# Reading a minibinder interface on a SnoaL-like protein

The binder covered a mixed surface on its target, a SnoaL-like domain-containing protein from Bradyrhizobium. Helices and strands supplied leucines, tyrosines and an alanine, while lysines, aspartates and a histidine added polar character. Every structure and outcome described here was computed, and none was tested by experiment.

Target sequence: MSEQITDRAAAGRFVETWCANWRKVDIDAVVSHFAENAEMRSPLALKLTESPVVAGAENIRAYWQKAYGHIDSADLKILNWSWDDTIARLTVWWQLGDARASEFMDFDGAGRVVRSEAFYGK

Starting sequence of the 88-residue minibinder: SENYNPKEQEVLNQLEDILILYAHLADLPFGQPDDDAILRAAGHFMKKARKTVKKSDLSKGQKRKMMRAARKLAKDYIEKKRAELAAQ

Predicted complex (target, then binder):
């Protein structure tokens, strides 16, 4: 169950948890913060599943298992992040090895991610 | 070319997915990797491939076969990306 994201401090705690779970590649823990009907969009999903959109938490779990399930840990670094109270949006800039990316997550009133999009680049 | 039974094919699919991940990450910083980035991506792939094959439920002979497949995948990746780089 997710904490409601009501201010920047709560968003920061979410970012810390999100990063820790990805460093362990604990896909179940990451997905546990997503609404059942969440959707995500990613250029990597297009390459692995032939669609850039993955609809539903169970499909997101399967996609992440396919993409990352064979690695033990990730050297994930958070470069910066921001929280917009008005639209309940978290944006994270992160680095994995040489790759840099940004990702936003939109939250519902229960603190679950309902939509996420990743952008890979420098 | 090699034939793969279902267990071997499952491992091969995993190796292909791992390569897709590292190739993707190498492509993103500049839209097109330089030679050092190509070699680093292949190196990262081979490191993860070795771990994946070691953890698999395959015989020693099958594991050697899968490592040959991994090396071929890496070689083909390097050749393809170097050809793309040379065509710029």
């Amino acid at each position: 169950m997710s904490e409601q994201i009501t201010d920047r401090a709560a968003a920061g705690r979410f970012v810390e948890t999100w990063c820790a779970n990805w460093r362990k590649v604990d896909i179940d823990a990451v997905v546990s913060h997503f609404a059942e009907n969440a959707e995500m969009r990613s250029p990597l999903a297009l390459k692995l599943t032939e669609s850039p959109v993955v609809a539903g938490a169970e499909n997101i779990r399967a996609y992440w298992q396919k993409a990352y399930g064979h690695i033990d840990s990730a050297d994930l670094k958070i470069l910066n992040w921001s929280w917009d109270d008005t639209i309940a949006r978290l944006t994270v800039w992160w680095q994995l090895g040489d790759a840099r990316a940004s990702e936003f997550m939109d939250f519902d009133g229960a603190g679950r991610v309902v939509r996420s999009e990743a952008f890979y680049g420098k | 070319s090699e034939n793969y039974n279902p267990k071997e094919q499952e491992v091969l699919n995993q190796l292909e997915d791992i390569l897709i991940l590292y190739a993707h990450l190498a492509d993103l910083p500049f839209g097109q990797p330089d030679d050092d980035a190509i070699l680093r991506a292949a190196g990262h792939f081979m490191k993860k491939a070795r771990k994946t094959v070691k953890k698999s439920d395959l015989s020693k002979g099958q594991k050697r076969k899968m490592m040959r497949a991994a090396r071929k995948l890496a070689k083909d990746y390097i050749e393809k990306k170097r050809a793309e780089l040379a065509a710029q």

The binder's first helix laid I20, L21, H24, L25 and L28 against the target, and its second helix reached the target's D98 and D72 with R40 and K51. Each mutant was made from, and compared with, the best design at that point, called the parent sequence.

## 1. L28Q and P29M

Honestly, the L28Q/P29M mutant looked like a wash in the prediction. On the binder's first helix, Q28 still rested against target Y120, as leucine had. P29 had only grazed target D98, A99 and K122, whereas the longer methionine lay against A99, R100 and K122. The closer contact brought no net benefit, although the two mutations could have offset each other. Neither was kept.

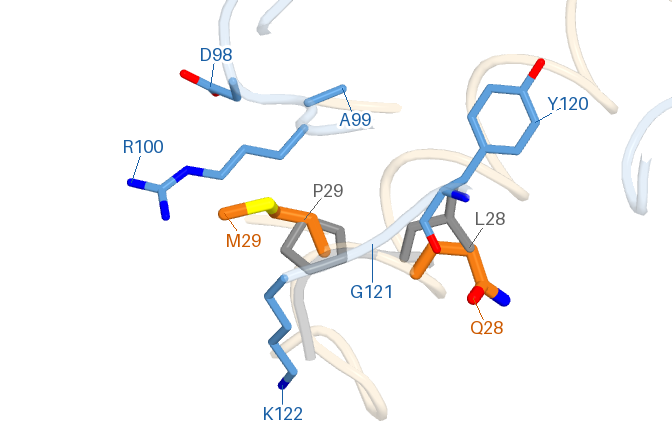
L28Q and P29M near target A99, R100, Y120 and K122, with old side chains in gray, new ones in orange and target residues in blue. The close-ups each come from a single predicted structure, whose polar contacts are dashed; the text goes by what most predictions agree on, which may be fewer bonds.

## 2. H24Q and R40H

The call for H24Q with R40H was that predicted binding went down. Binder H24, on the first helix, had touched target P43, L44, K47 and Y120 and hydrogen-bonded to K47. Binder R40 had formed a salt bridge with target D98, which a shorter, mostly neutral histidine would struggle to maintain. The mutant could not be placed reliably, and the loss could not be assigned to either mutation. Both were dropped.

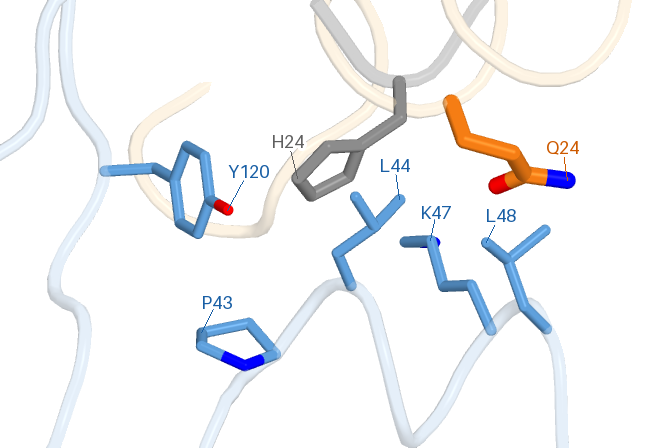
H24Q beside target P43, L44, K47, L48 and Y120.

## 3. L28V and P29T

For L28V with P29T, modelled binding showed a gain over the parent sequence. The smaller V28 preserved the contact with target Y120, and T29 made a backbone hydrogen bond to target K122, which proline had merely brushed. Binder L25 also picked up target L96. Replacing proline frees the backbone, which may have helped this end of the helix settle, but neither mutation was tested alone. Both were carried forward.

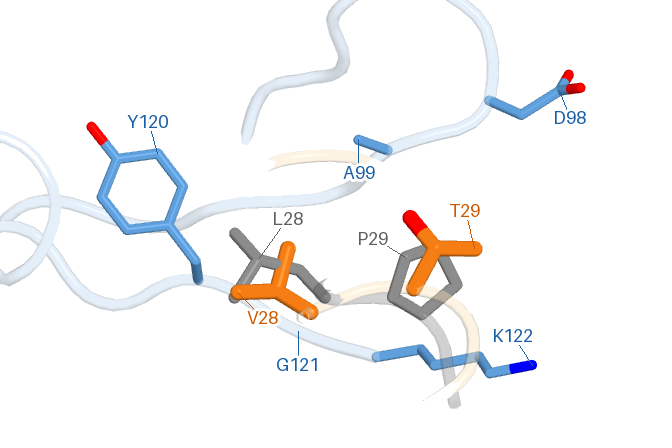
L28V and P29T near target A99, Y120, G121 and K122.

## 4. I20F and L25K

The I20F/L25K mutant looked like a large step backward in the prediction. In the first helix, I20 had leaned on target K47 and L48, and L25 on target L96 and A99. No trustworthy bound arrangement emerged for the mutant. Phenylalanine may have been too bulky, or lysine may have put a charge against a nonpolar patch with nothing to balance it. The parent sequence stayed.

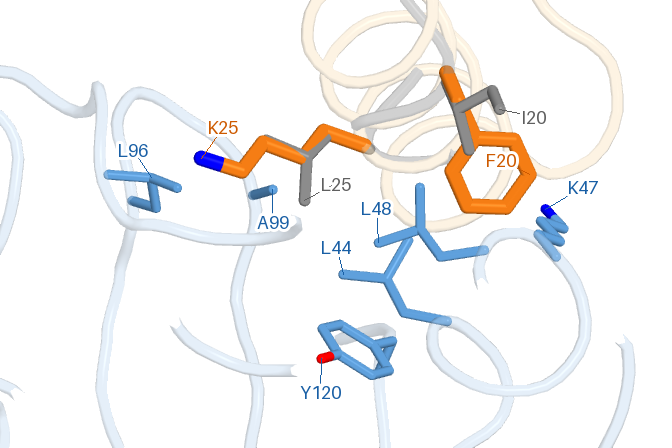
I20F and L25K, laid onto the parent's pose, near target K47, L48, L96 and A99.

## 5. L21R

For L21R, the computed call was that binding fell sharply. Binder L21 sat in the middle of the first helix's binding face, in light contact with target L44, A67, Y68, H70, I71 and L96. With arginine, the binder's placement became uncertain, and the mutation was discarded. A long, charged side chain probably suited these largely hydrophobic surroundings poorly, so even a lightly touching residue could be hard to replace.

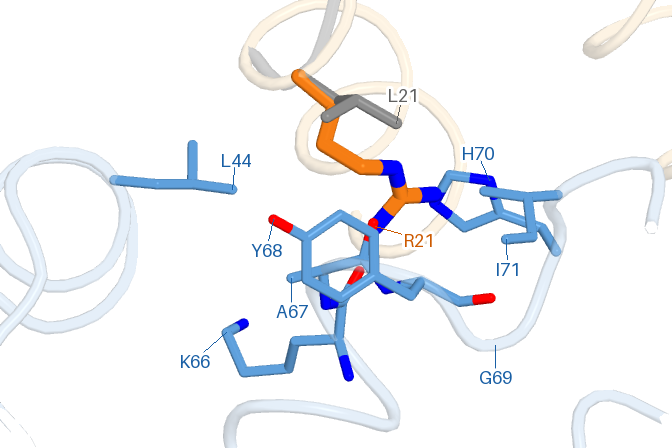
L21R, laid onto the parent's pose, among target L44, A67, Y68, H70 and I71.

## 6. K51Q

Predicted binding for K51Q was about level with the parent sequence. In that parent, K51 on the second helix only skimmed target D72, and glutamine made no lasting contact with the target. Exposed charge pairs often contribute little because water competes for both partners, which could explain the indifference. K51 was retained.

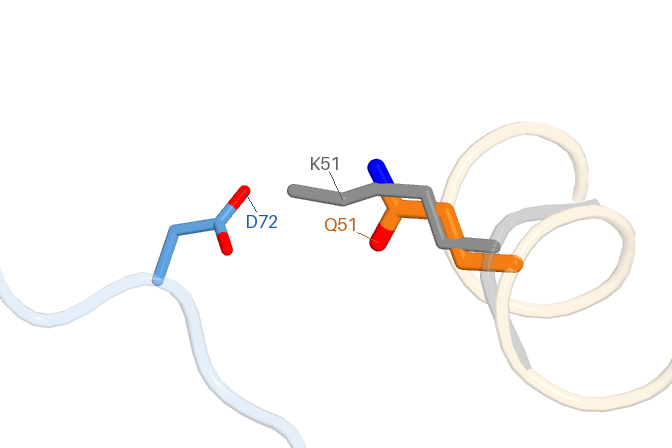
K51Q opposite target D72.

## 7. L25V

Honestly, L25V looked like a step backward for modelled binding. Leucine had reached from the first helix to both L96 and A99 of the target, while valine reached only A99. Valine is still hydrophobic, but it is shorter and less comfortable in a helix. Together with the earlier mutant containing L25K, this suggested a need for both reach and nonpolar character. Leucine stayed.

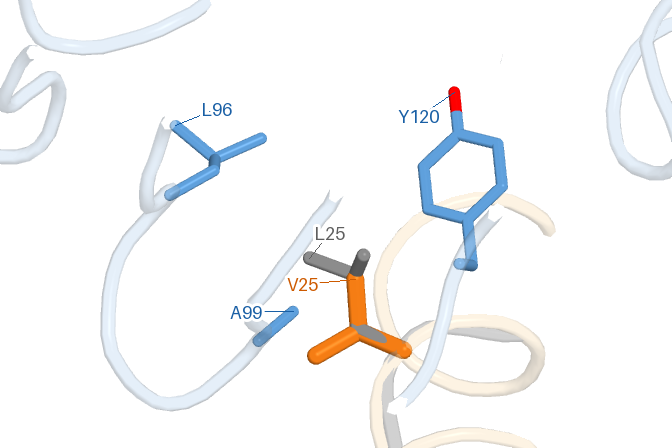
L25V near target L96, A99 and Y120.

## 8. D17L

The call for D17L was a steep drop in predicted binding. Binder D17, on the first helix, had lain against target L48 and K66 and formed a salt bridge with the lysine. The mutant had no dependable position on the target. Leucine could not offer that charge pairing, and a larger, greasy side chain may have been unwelcome in a partly polar spot. It was not kept.

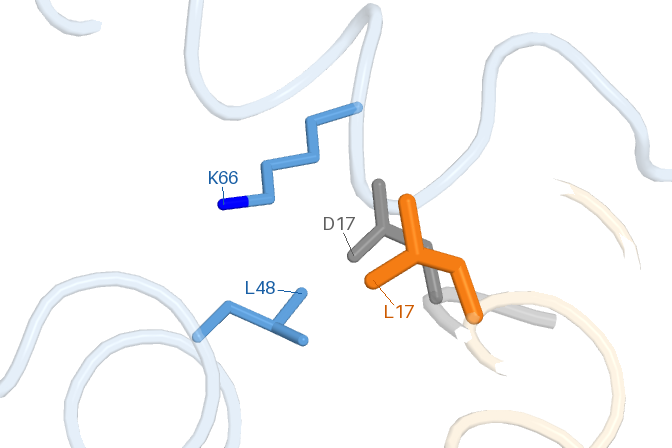
D17L beside target L48 and K66.

## 9. H24A

For H24A, computed binding showed a large gain over the parent sequence. Alanine gave up histidine's contacts with target P43, L44, K47 and Y120, including the hydrogen bond, and touched target L48 instead. Along the same helix, binder D17 left target L48 and K66 to hydrogen-bond with H70, and binder L21 settled against target A67.

A plausible reading was that histidine's bulk had kept the helix from seating well, so a residue could make many contacts and still be in the way. H24A joined the parent sequence.

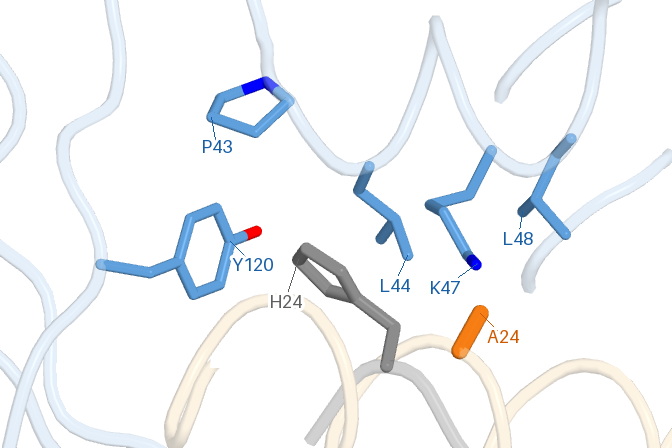
H24A beside target P43, L44, K47, L48 and Y120.

## 10. T29K

The T29K mutant looked like a major setback in the prediction. Threonine, near the end of the first helix, had been resting on target A99. Lysine kept that contact, added target K122 and hydrogen-bonded to the backbone of target G121, while binder L25 gained contact with A99. These additions did not explain the loss, though repulsion from K122 was one possibility. T29 stayed.

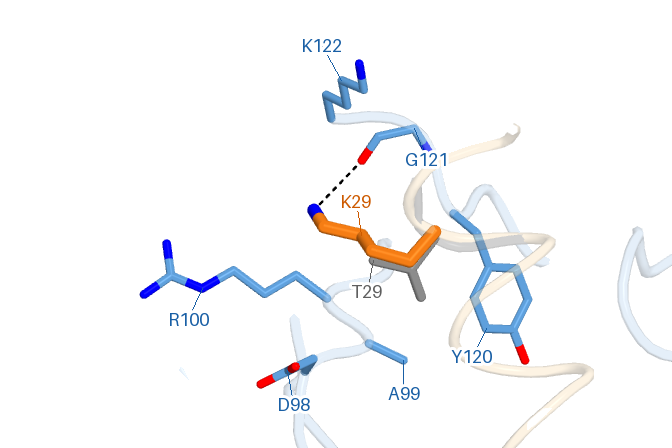
T29K near target A99, R100, G121 and K122.

## 11. T29V

For T29V, the call was that modelled binding went down. Valine touched target G121 and K122 as well as threonine's partner, A99. Elsewhere, binder L25 and H44 gained contacts, but binder D17 lost its hydrogen bond to target H70, and binder F30 and K48 parted from target D98 and I71, respectively. Valine resembles threonine with a methyl in place of the hydroxyl, so the hydroxyl appeared to matter. The mutation was dropped.

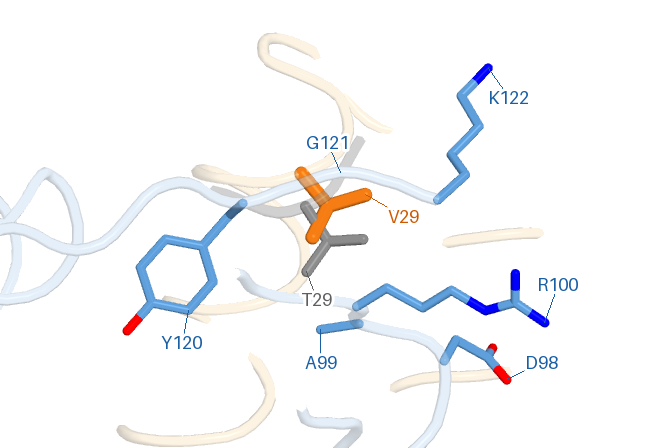
T29V near target D98, A99, G121 and K122.

## 12. F30S and H44N

Predicted binding for F30S with H44N showed a loss relative to the parent sequence. On the first helix, the F30 ring had lain against target D98 and K122, and serine found no steady partner. On the second, N44 preserved histidine's hydrogen bond to target D98. Losing the ring was a tempting explanation, but the mutations came together, and contacts also shifted elsewhere, with gains at binder Y22 and L25 and losses at D17, V28 and T29. Neither was kept.

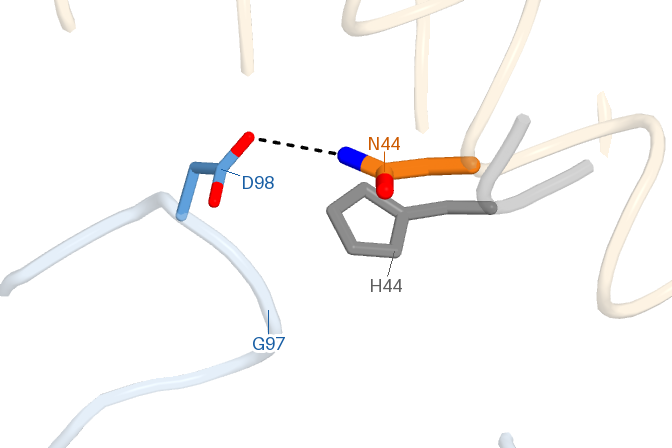
H44N beside target G97 and D98.

## 13. K55L

Honestly, K55L looked like a step backward in the computed ranking. Lysine on the second helix had formed a salt bridge with target D72, whereas leucine held no persistent contact. Binder D17 also lost target H70, and binder V28 lost target K47, despite new contacts at binder L21 and K48. The charge pair may have helped to orient the whole binder. K55 stayed.

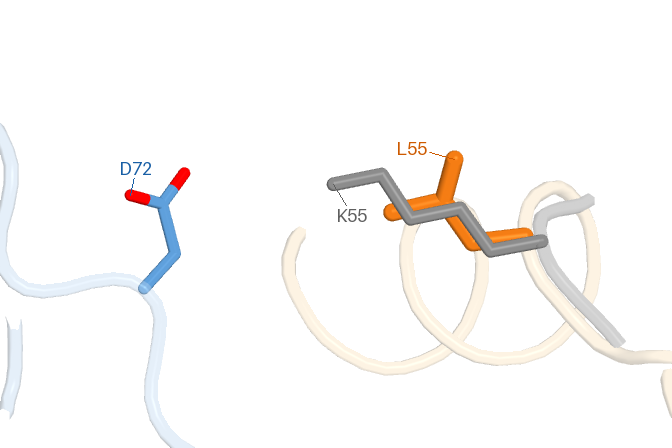
K55L opposite target D72.

## 14. D17S

The call for D17S was that predicted binding went up. Aspartate had touched and hydrogen-bonded to target H70. Serine kept the touch without the bond, and binder Q14 lost its own contact with H70, so the contacts did not account for the gain. Perhaps a small, neutral, polar group cost less to shield from water than aspartate, while avoiding the greasy bulk of leucine. D17S was carried forward.

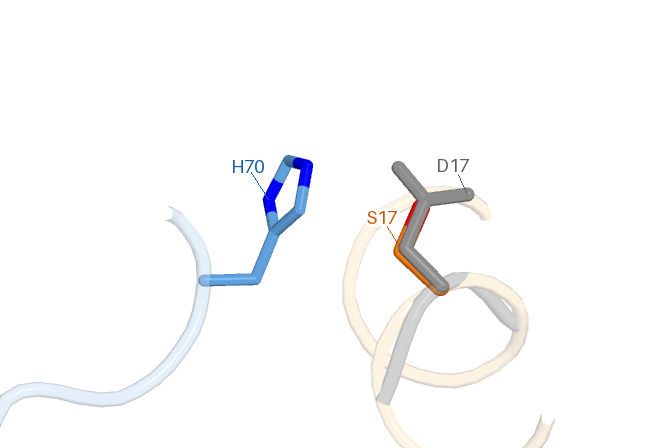
D17S beside target H70.

## 15. T29S

For T29S, modelled binding came out roughly even with the parent sequence. Threonine had sat against target A99, while serine only brushed A99, R100, Y120 and G121. Set beside the losses with valine and lysine, this suggested that a small hydroxyl-bearing side chain mattered more here than the extent of contact. The parent kept T29.

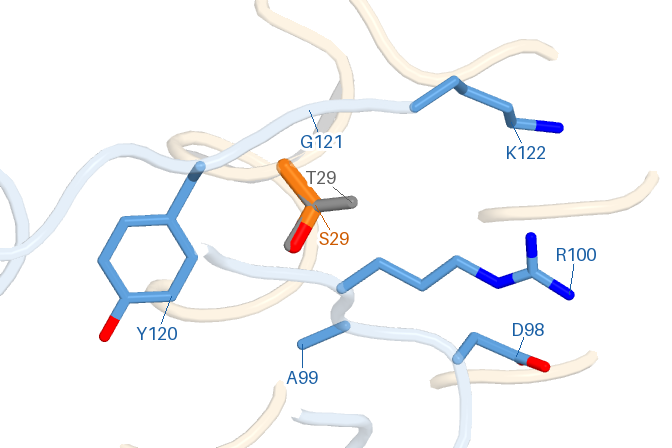
T29S near target A99, R100, Y120 and G121.

## 16. S17H and H44Y

The S17H/H44Y mutant looked like a step backward in the prediction. Binder H17 touched target H70, as serine had. On the second helix, Y44 kept the hydrogen bond to target D98 and added close contact with G97 and D98. The contacts offered no clear cause, though either larger side chain might have crowded the interface. Both mutations were dropped.

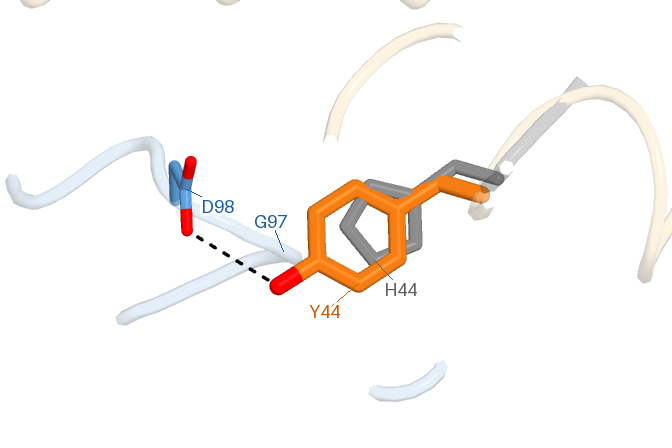
H44Y beside target G97 and D98.

## The overall best design

The best design was mutant 14, which carried D17S, H24A, L28V and P29T. It ranked far above the start in predicted binding, and its interface was modelled with confidence.

Final sequence: SENYNPKEQEVLNQLESILILYAALADVTFGQPDDDAILRAAGHFMKKARKTVKKSDLSKGQKRKMMRAARKLAKDYIEKKRAELAAQ

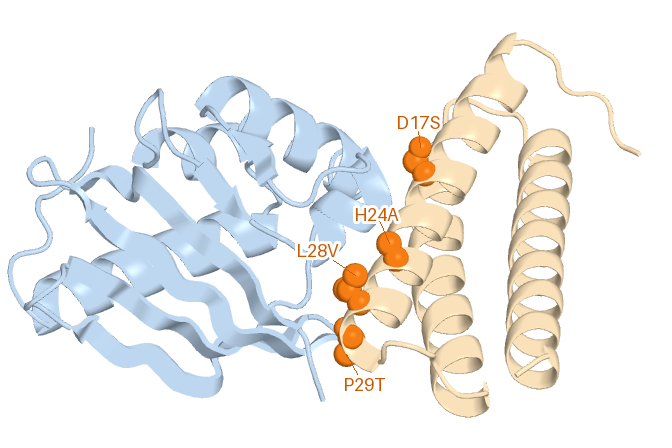
The whole final complex, with the target in pale blue, the binder in pale orange and side chains that differ from the start as orange spheres.

## What this target wants from a binder

The predictions favored a first helix with a nonpolar face of carefully matched sizes. Binder I18 met target H70 and I71, L21 met target A67 and Y68, and L25 met target L44 and A99. A tiny side chain at binder position 24, against target L48, gave the largest single gain. Binder V28 lay against target P43, K47 and Y120, although its benefit was never separated from that of T29.

Flanking this face, the predictions favored small polar residues: serine at binder position 17, beside target H70, and threonine or serine at 29, beside target A99. The best design also retained the F30 ring against target D98 and K122.

Complementary charges and hydrogen bonds completed the modelled interface. Binder D27 paired with target K47, binder R40 and H44 with target D98, binder K48 with target S73, and binder K51 and K55 with target D72. Of those last two lysines, the predictions supported keeping K55, while K51 tolerated glutamine in an earlier parent.

The predictions argued against putting charge into the nonpolar face, shortening binder L25, restoring bulk at 24, or placing leucine at 17 or lysine or valine at 29. They favored side chains of suitable size and polarity over those that simply touched more of the target.